Student: The target is the TfoX N-terminal domain-containing protein from Actinomycetota.

Target sequence: MKMPKPSEADKERFRALVPDDPRVEIKPMFGNLGAFVNGNMFMGLFGAQVGLKLDDAVRSEVMGFEGAGSFGPEERPMGGYVALPPALADDPRRAARLVDKALMHVAALPPKQKK

Starting binder: NSIFDSMSLSEKIEYLFSKRPDLKEEFENDVRAYGEEPDGSDEELERKFLRFMSRFFPGYSKDELKELLRLILESEQ

In silico complex, binder last:
């Protein structure tokens, strides 16, 4: 497996999707990017793919779209994540709603050490 | 099935950092965010690095994190 390298355009698309919320922090992630709330990642960039950590019901709904799939290393997909399919990634209103669901889902988890 | 199979975990980490100084910087920042220093024994390096990896791969066992590191190293070859 090779760690993908996002383009600058990929990074800009990712940053544009991250909520403008003071609890949210964007950090480097092995040359990619991650967005964190209370030290827990809720969305990530993996090459050109954006992934969201969602509760099982919402994740199952997203998996119904063409081009949806697992997120992260193919050999070891990241649990609880789904890679956004193009139909959702290219629809700013739907993408924003899913991002808000991921943020709310992960914000409910026990916090990790803040920096 | 690679040269990395004979390396200790600390040797793999040092190899990664030699190829990816950007990841070394990310790691050192993570360690300092815990109020610790990046240096120390091989055992301390290994503990700190596995903790660092777990931030991005929650729910992975230590064995899964080690296997992922091996795969990453092969891609950097």
């Amino acid at each position: 497996m090779k760690m993908p390298k996002p383009s600058e355009a990929d990074k800009e698309r990712f940053r544009a999707l991250v909520p403008d919320d003071p609890r949210v922090e964007i950090k480097p992630m092995f040359g990619n990017l991650g967005a964190f709330v209370n030290g827990n990642m809720f969305m990530g960039l993996f090459g050109a793919q954006v992934g969201l950590k969602l509760d099982d019901a919402v994740r199952s709904e997203v998996m119904g779209f063409e081009g949806a799939g697992s997120f992260g290393p193919e050999e070891r997909p990241m649990g609880g994540y789904v890679a956004l399919p193009p139909a959702l990634a290219d629809d700013p209103r739907r993408a924003a709603r899913l991002v808000d669901k991921a943020l709310m889902h992960v914000a409910a988890l026990p916090p990790k050490q803040k920096k | 099935n690679s040269i990395f199979d004979s390396m200790s975990l600390s040797e793999k980490i040092e190899y990664l950092f030699s190829k990816r100084p950007d990841l070394k910087e990310e790691f050192e920042n993570d360690v300092r965010a815990y109020g610790e220093e990046p240096d120390g024994s091989d055992e301390e390096l290994e503990r700190k690095f596995l903790r660092f990896m777990s931030r991005f791969f929650p729910g992975y066992s230590k064995d899964e994190l080690k296997e992922l590191l091996r795969l990453i190293l092969e891609s950097e070859q």

All structures and effects on binding here are computed, and none has been measured.

What happens with F56L, in the binder's third helix?

Tutor: The design ranks about level with the start. Binder F56 lies against target M29, F30 and F36, and the smaller leucine keeps the first two. Elsewhere, binder E26 gains contact with target M29, and binder Y34 with target K115, which may offset the loss. The start remains the current lead.

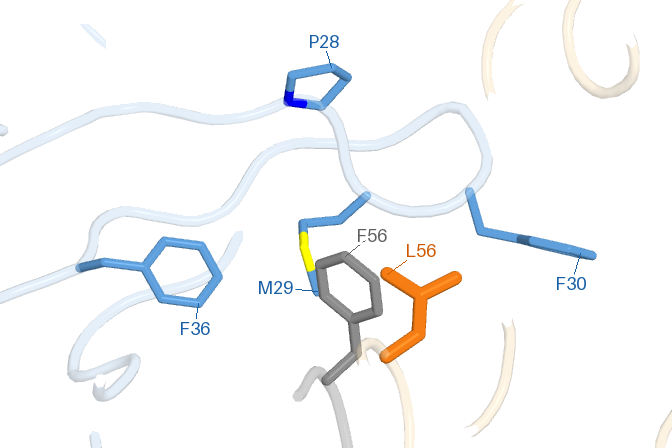
F56L beside target P28, M29, F30 and F36, with the old side chain gray, the new one orange and the target residues blue. Dashes in these pictures mark polar contacts in a single prediction; the description keeps to bonds found in a majority of the models.

Student: And F56E?

Tutor: It is predicted to bind more weakly, and the model cannot place it reliably. A carboxylate may sit poorly among the nonpolar groups that surrounded the ring, though the contacts establish no cause.

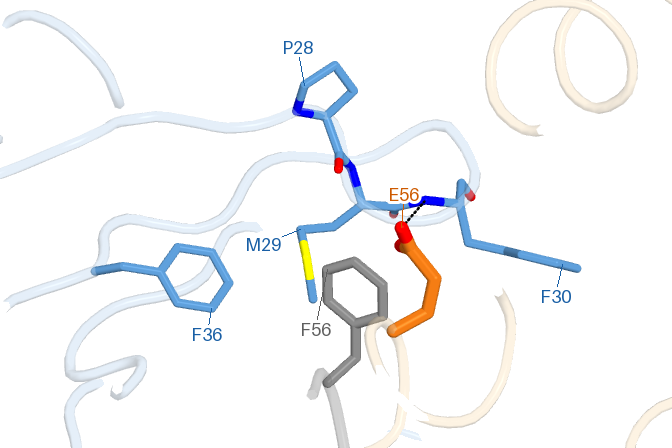
F56E with target P28, M29, F30 and F36.

Student: What about G35L, in a binder loop?

Tutor: That design ranks lower. Glycine has no consistent target contact, and the variant's placement is uncertain, so contacts don't explain it. The loop may need glycine's backbone freedom.

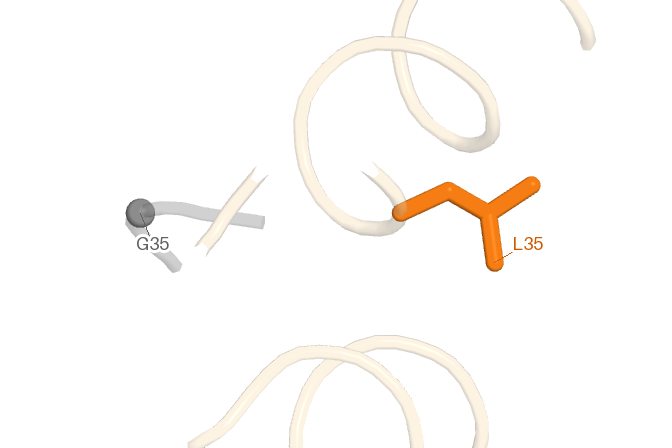
G35L overlaid on the earlier pose, with no target residue near enough to draw.

Student: How does E64Q fare, in the fourth helix?

Tutor: The ranking is essentially unchanged. Glutamate only grazes target R76, while glutamine rests against it and forms a hydrogen bond. That gain may be cancelled by the loss of charge attraction, and the replacement is not kept.

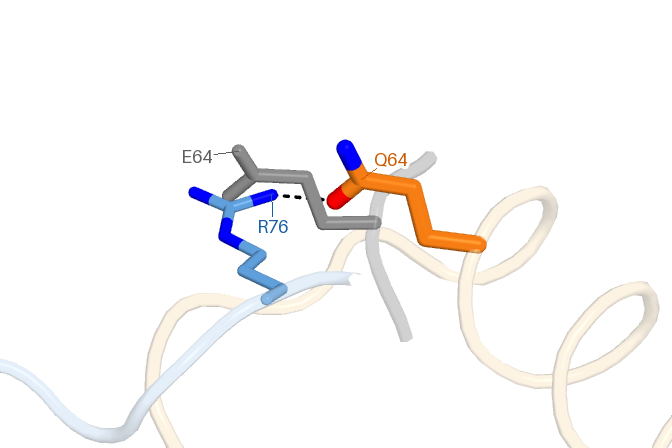
E64Q beside target R76.

Student: What does E26R do, in the second helix?

Tutor: The modelled interface deteriorates. Binder E26 touches target P28 and hydrogen-bonds to the backbone of target F30, whereas arginine leaves no dependable arrangement. Its length and reversed charge may fit badly there.

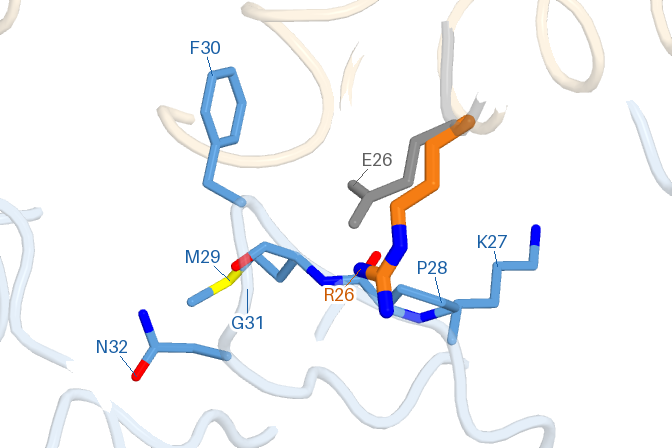
E26R overlaid on the earlier pose, with target K27 through N32.

Student: And E26M?

Tutor: It is inferior by the score, and its docking is unresolved. Methionine is uncharged, so positive charge cannot be the whole problem at this position. Perhaps a long nonpolar chain is a poor neighbour for the target's polar backbone.

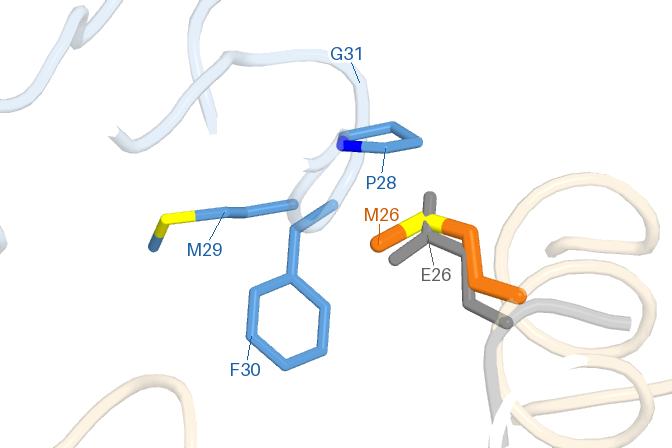
E26M near target P28 through G31.

Student: Back in the third helix, what about F56D?

Tutor: It roughly ties with the current lead and is not adopted. Aspartate loses target F36, keeps M29 and F30, and hydrogen-bonds to the F30 backbone. Binder R55 also bonds to the target P28 backbone and no longer sits near the like-charged target K27, while binder F57 reaches target F30. These gains may compensate for the ring, and negative charge alone cannot explain the glutamate result.

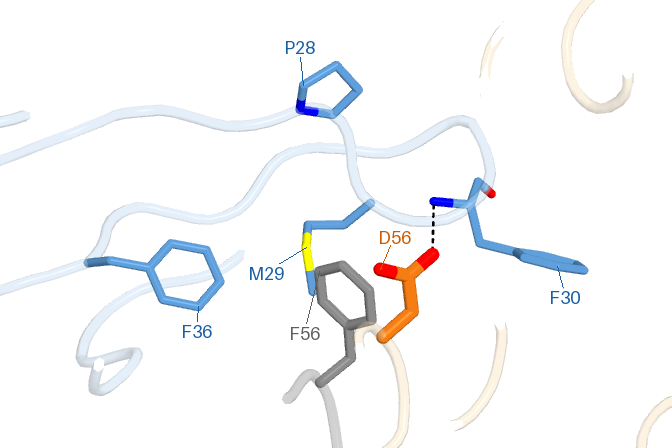
F56D with target P28, M29, F30 and F36.

Student: How does E26P compare?

Tutor: Weaker binding is predicted, with no settled placement. Proline cannot reproduce glutamate's hydrogen bond, and its lack of a backbone NH may disturb the binder's helix.

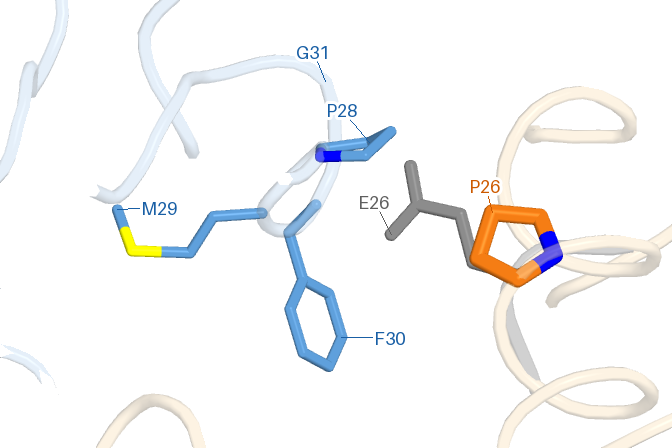
E26P overlaid on the earlier pose, with target P28 through G31.

Student: What about F57Y, in the loop after the third helix?

Tutor: This design ranks lower. Binder F57 nestles against target P73 and M78, but with tyrosine the complex becomes uncertain. The added hydroxyl may lack room or a partner on that nonpolar patch.

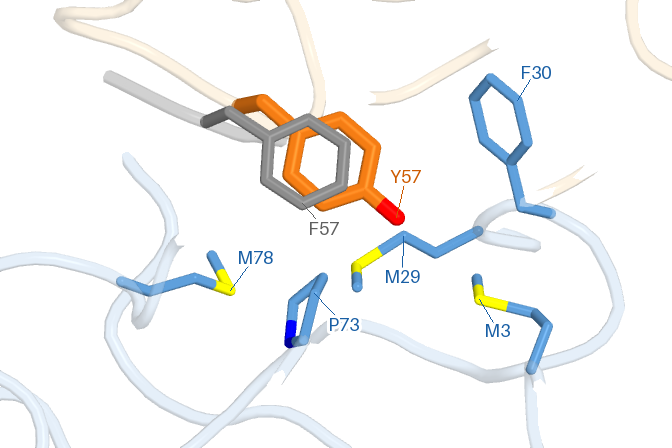
F57Y with target M3, M29, F30, P73 and M78.

Student: And E26S?

Tutor: By the score it is about equal, so the current lead stays. Serine loses the hydrogen bond and only brushes target P28, while binder F57 gains contact with target F30. That bond therefore seems dispensable, and a small polar residue is tolerated where arginine, methionine and proline are not.

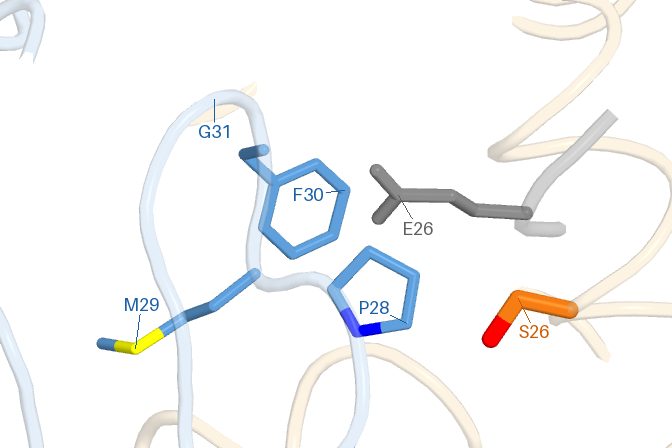
E26S near target P28 through G31.

Student: What happens with S75I, near the end of the fourth helix?

Tutor: The modelled interface deteriorates. Serine sits against target K2, and the isoleucine variant has no trustworthy position. A branched hydrophobic group may be awkward beside the target's polar amino terminus.

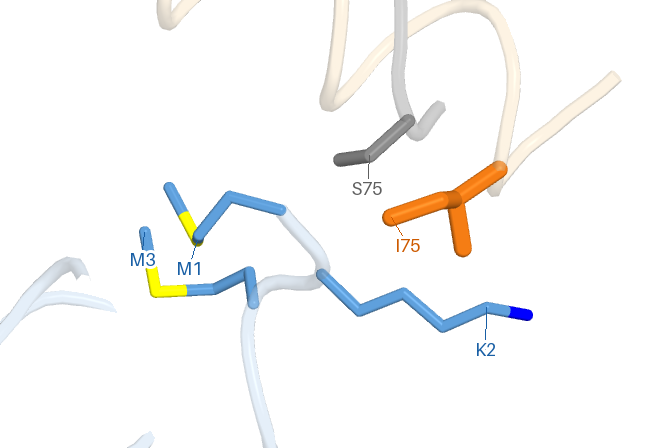
S75I with target M1, K2 and M3.

Student: What does F56W give?

Tutor: There is no appreciable change in rank, and it is not carried forward. Tryptophan keeps target M29 and F36 and reaches K27 and P28, but gives up F30. The larger ring seems merely to trade contacts.

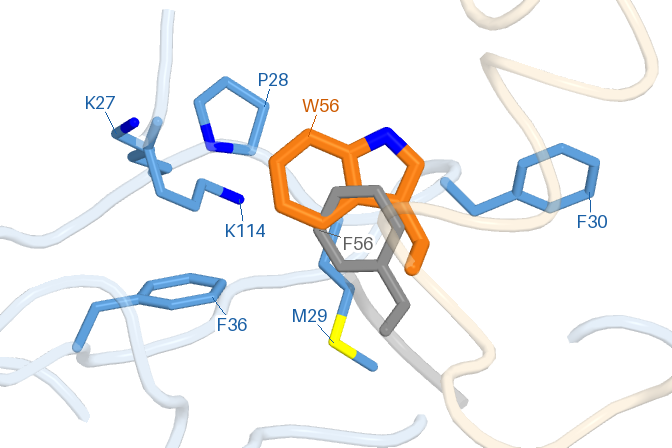
F56W with target K27 through F30, F36 and K114.

Student: How about L23F, in the second helix?

Tutor: It is predicted to bind far more tightly and becomes the current lead. Both leucine and phenylalanine touch target F30, but an aromatic ring may cover that ring more fully. Binder E26 also gains target M29, and binder Y34 meets target K112 and hydrogen-bonds to its backbone, so the benefit may involve a wider adjustment.

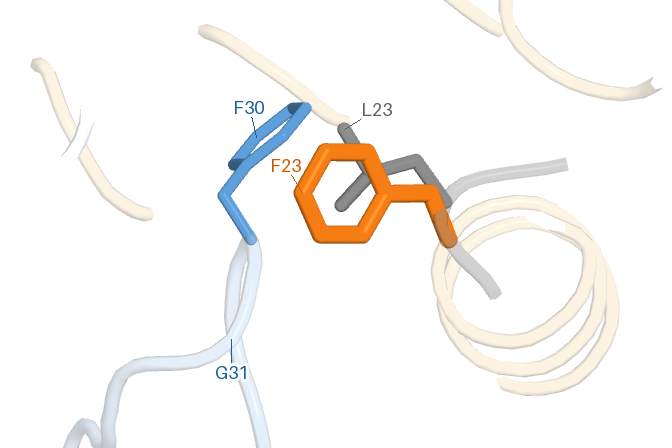
L23F beside target F30 and G31.

Student: With F23 in place, what does F49S do?

Tutor: The design ranks far lower. Binder F49, in the third helix, also presses against target F30 in the current lead, and with serine no reliable complex emerges. Removing the ring probably takes away part of the hydrophobic pocket for F30, and may loosen the binder's core.

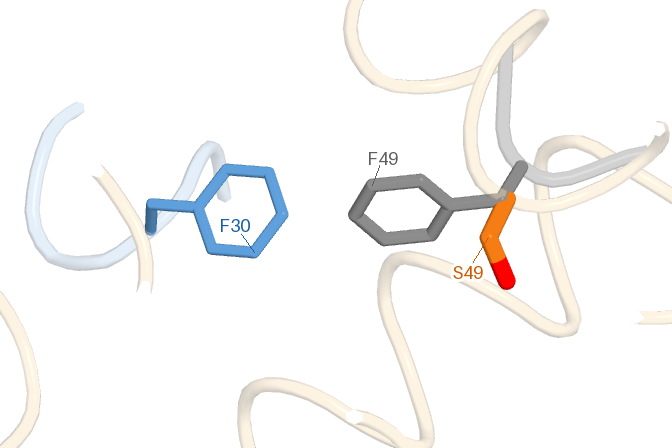
F49S beside target F30.

Student: And F56I?

Tutor: It is markedly inferior by the score. In the current lead, binder F56 reaches target M29, N32, M41, F46 and M78, while isoleucine touches only M29 and F30. Binder Y34 also loses target K112, and binder F52 loses target M29. The ring now appears to occupy a site that a shorter, branched chain cannot fill, which could explain why this position was more forgiving before L23F.

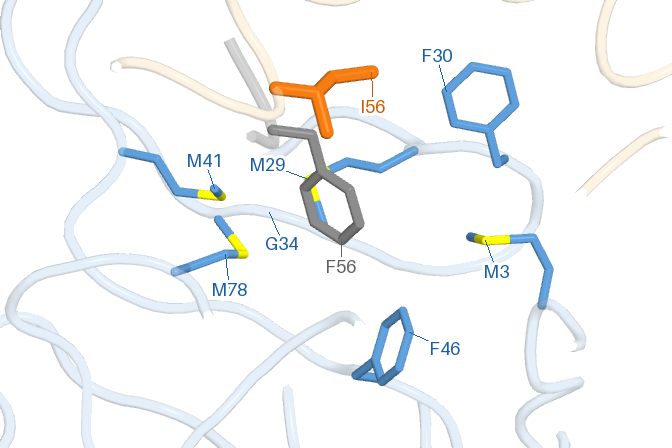
F56I with target residues including M29, F30, M41, F46 and M78.

Student: What about Y34N, in the second helix?

Tutor: The modelled interface improves, making this the current lead. Tyrosine lies against target K112 and Q113 and bonds to the K112 backbone, whereas asparagine just skims target K114. Binder R55 also loses hydrogen bonds to the backbones of target G39 and K112. These losses don't explain the gain, but they suggest that gripping this target loop is unnecessary.

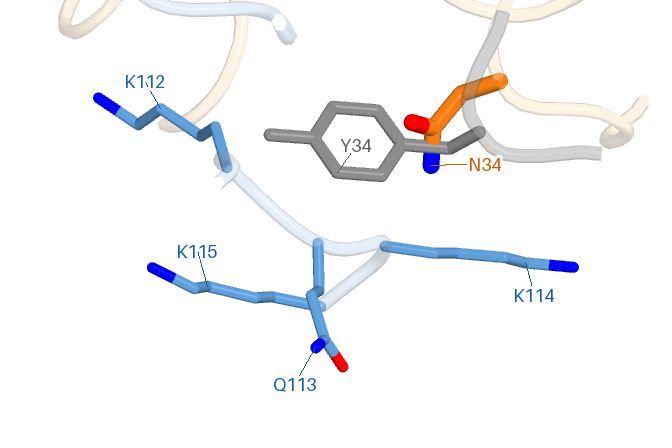
Y34N near target K112 through K115.

Student: On that design, how does F56R fare?

Tutor: It is predicted to bind much more weakly. Phenylalanine contacts target M29, N32, M41 and F46, and with arginine the binder's position becomes doubtful. Burying a charge in this largely nonpolar site is probably costly.

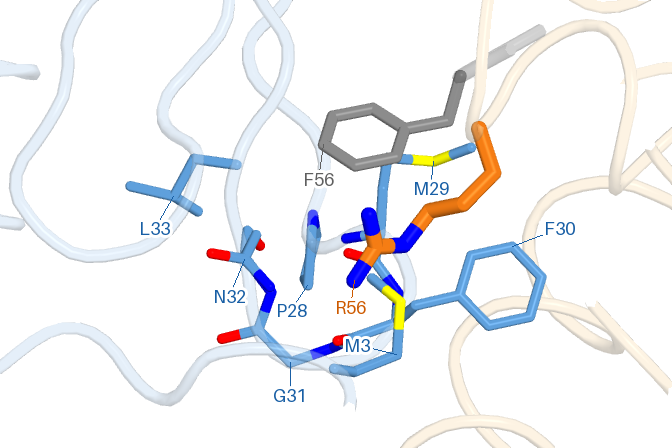
F56R overlaid on the earlier pose, with target M3 and P28 through L33.

Student: Which design is best overall?

Tutor: The one carrying L23F and Y34N, which ranks far higher than the start and has a confidently modelled interface.

Its sequence is: NSIFDSMSLSEKIEYLFSKRPDFKEEFENDVRANGEEPDGSDEELERKFLRFMSRFFPGYSKDELKELLRLILESEQ

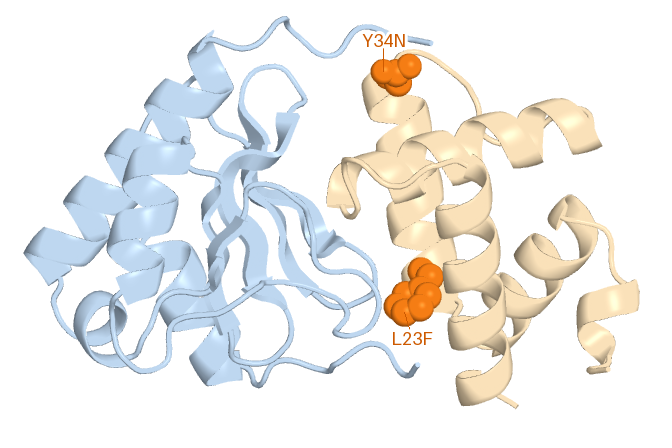
The final complex, with the target pale blue, the binder pale orange and the side chains from L23F and Y34N as orange spheres.

Student: What does this target want from a binder?

Tutor: The predictions favor a hydrophobic, mostly aromatic pocket around target F30, formed by binder F23, F49, F52, M53 and F57. Phenylalanine is preferred over leucine at 23, serine at 49 and tyrosine at 57. Once F23 is present, they also favor phenylalanine at binder 56, against target M29, M41 and F46.

Around that core, binder E26 hydrogen-bonds to the backbone of target F30 and G31, though serine is tolerated in the starting design. Binder G59, Y60 and E64 hold target R76, the last through a salt bridge, and binder L68, L71, I72 and S75 meet target M1 to M3. Most of those positions are not varied, so their needs are less certain.

In the binder, the predictions favor asparagine over tyrosine at 34, glycine over leucine at 35 and serine over isoleucine at 75. They argue against arginine, methionine or proline at 26, and against glutamate, isoleucine or arginine at 56.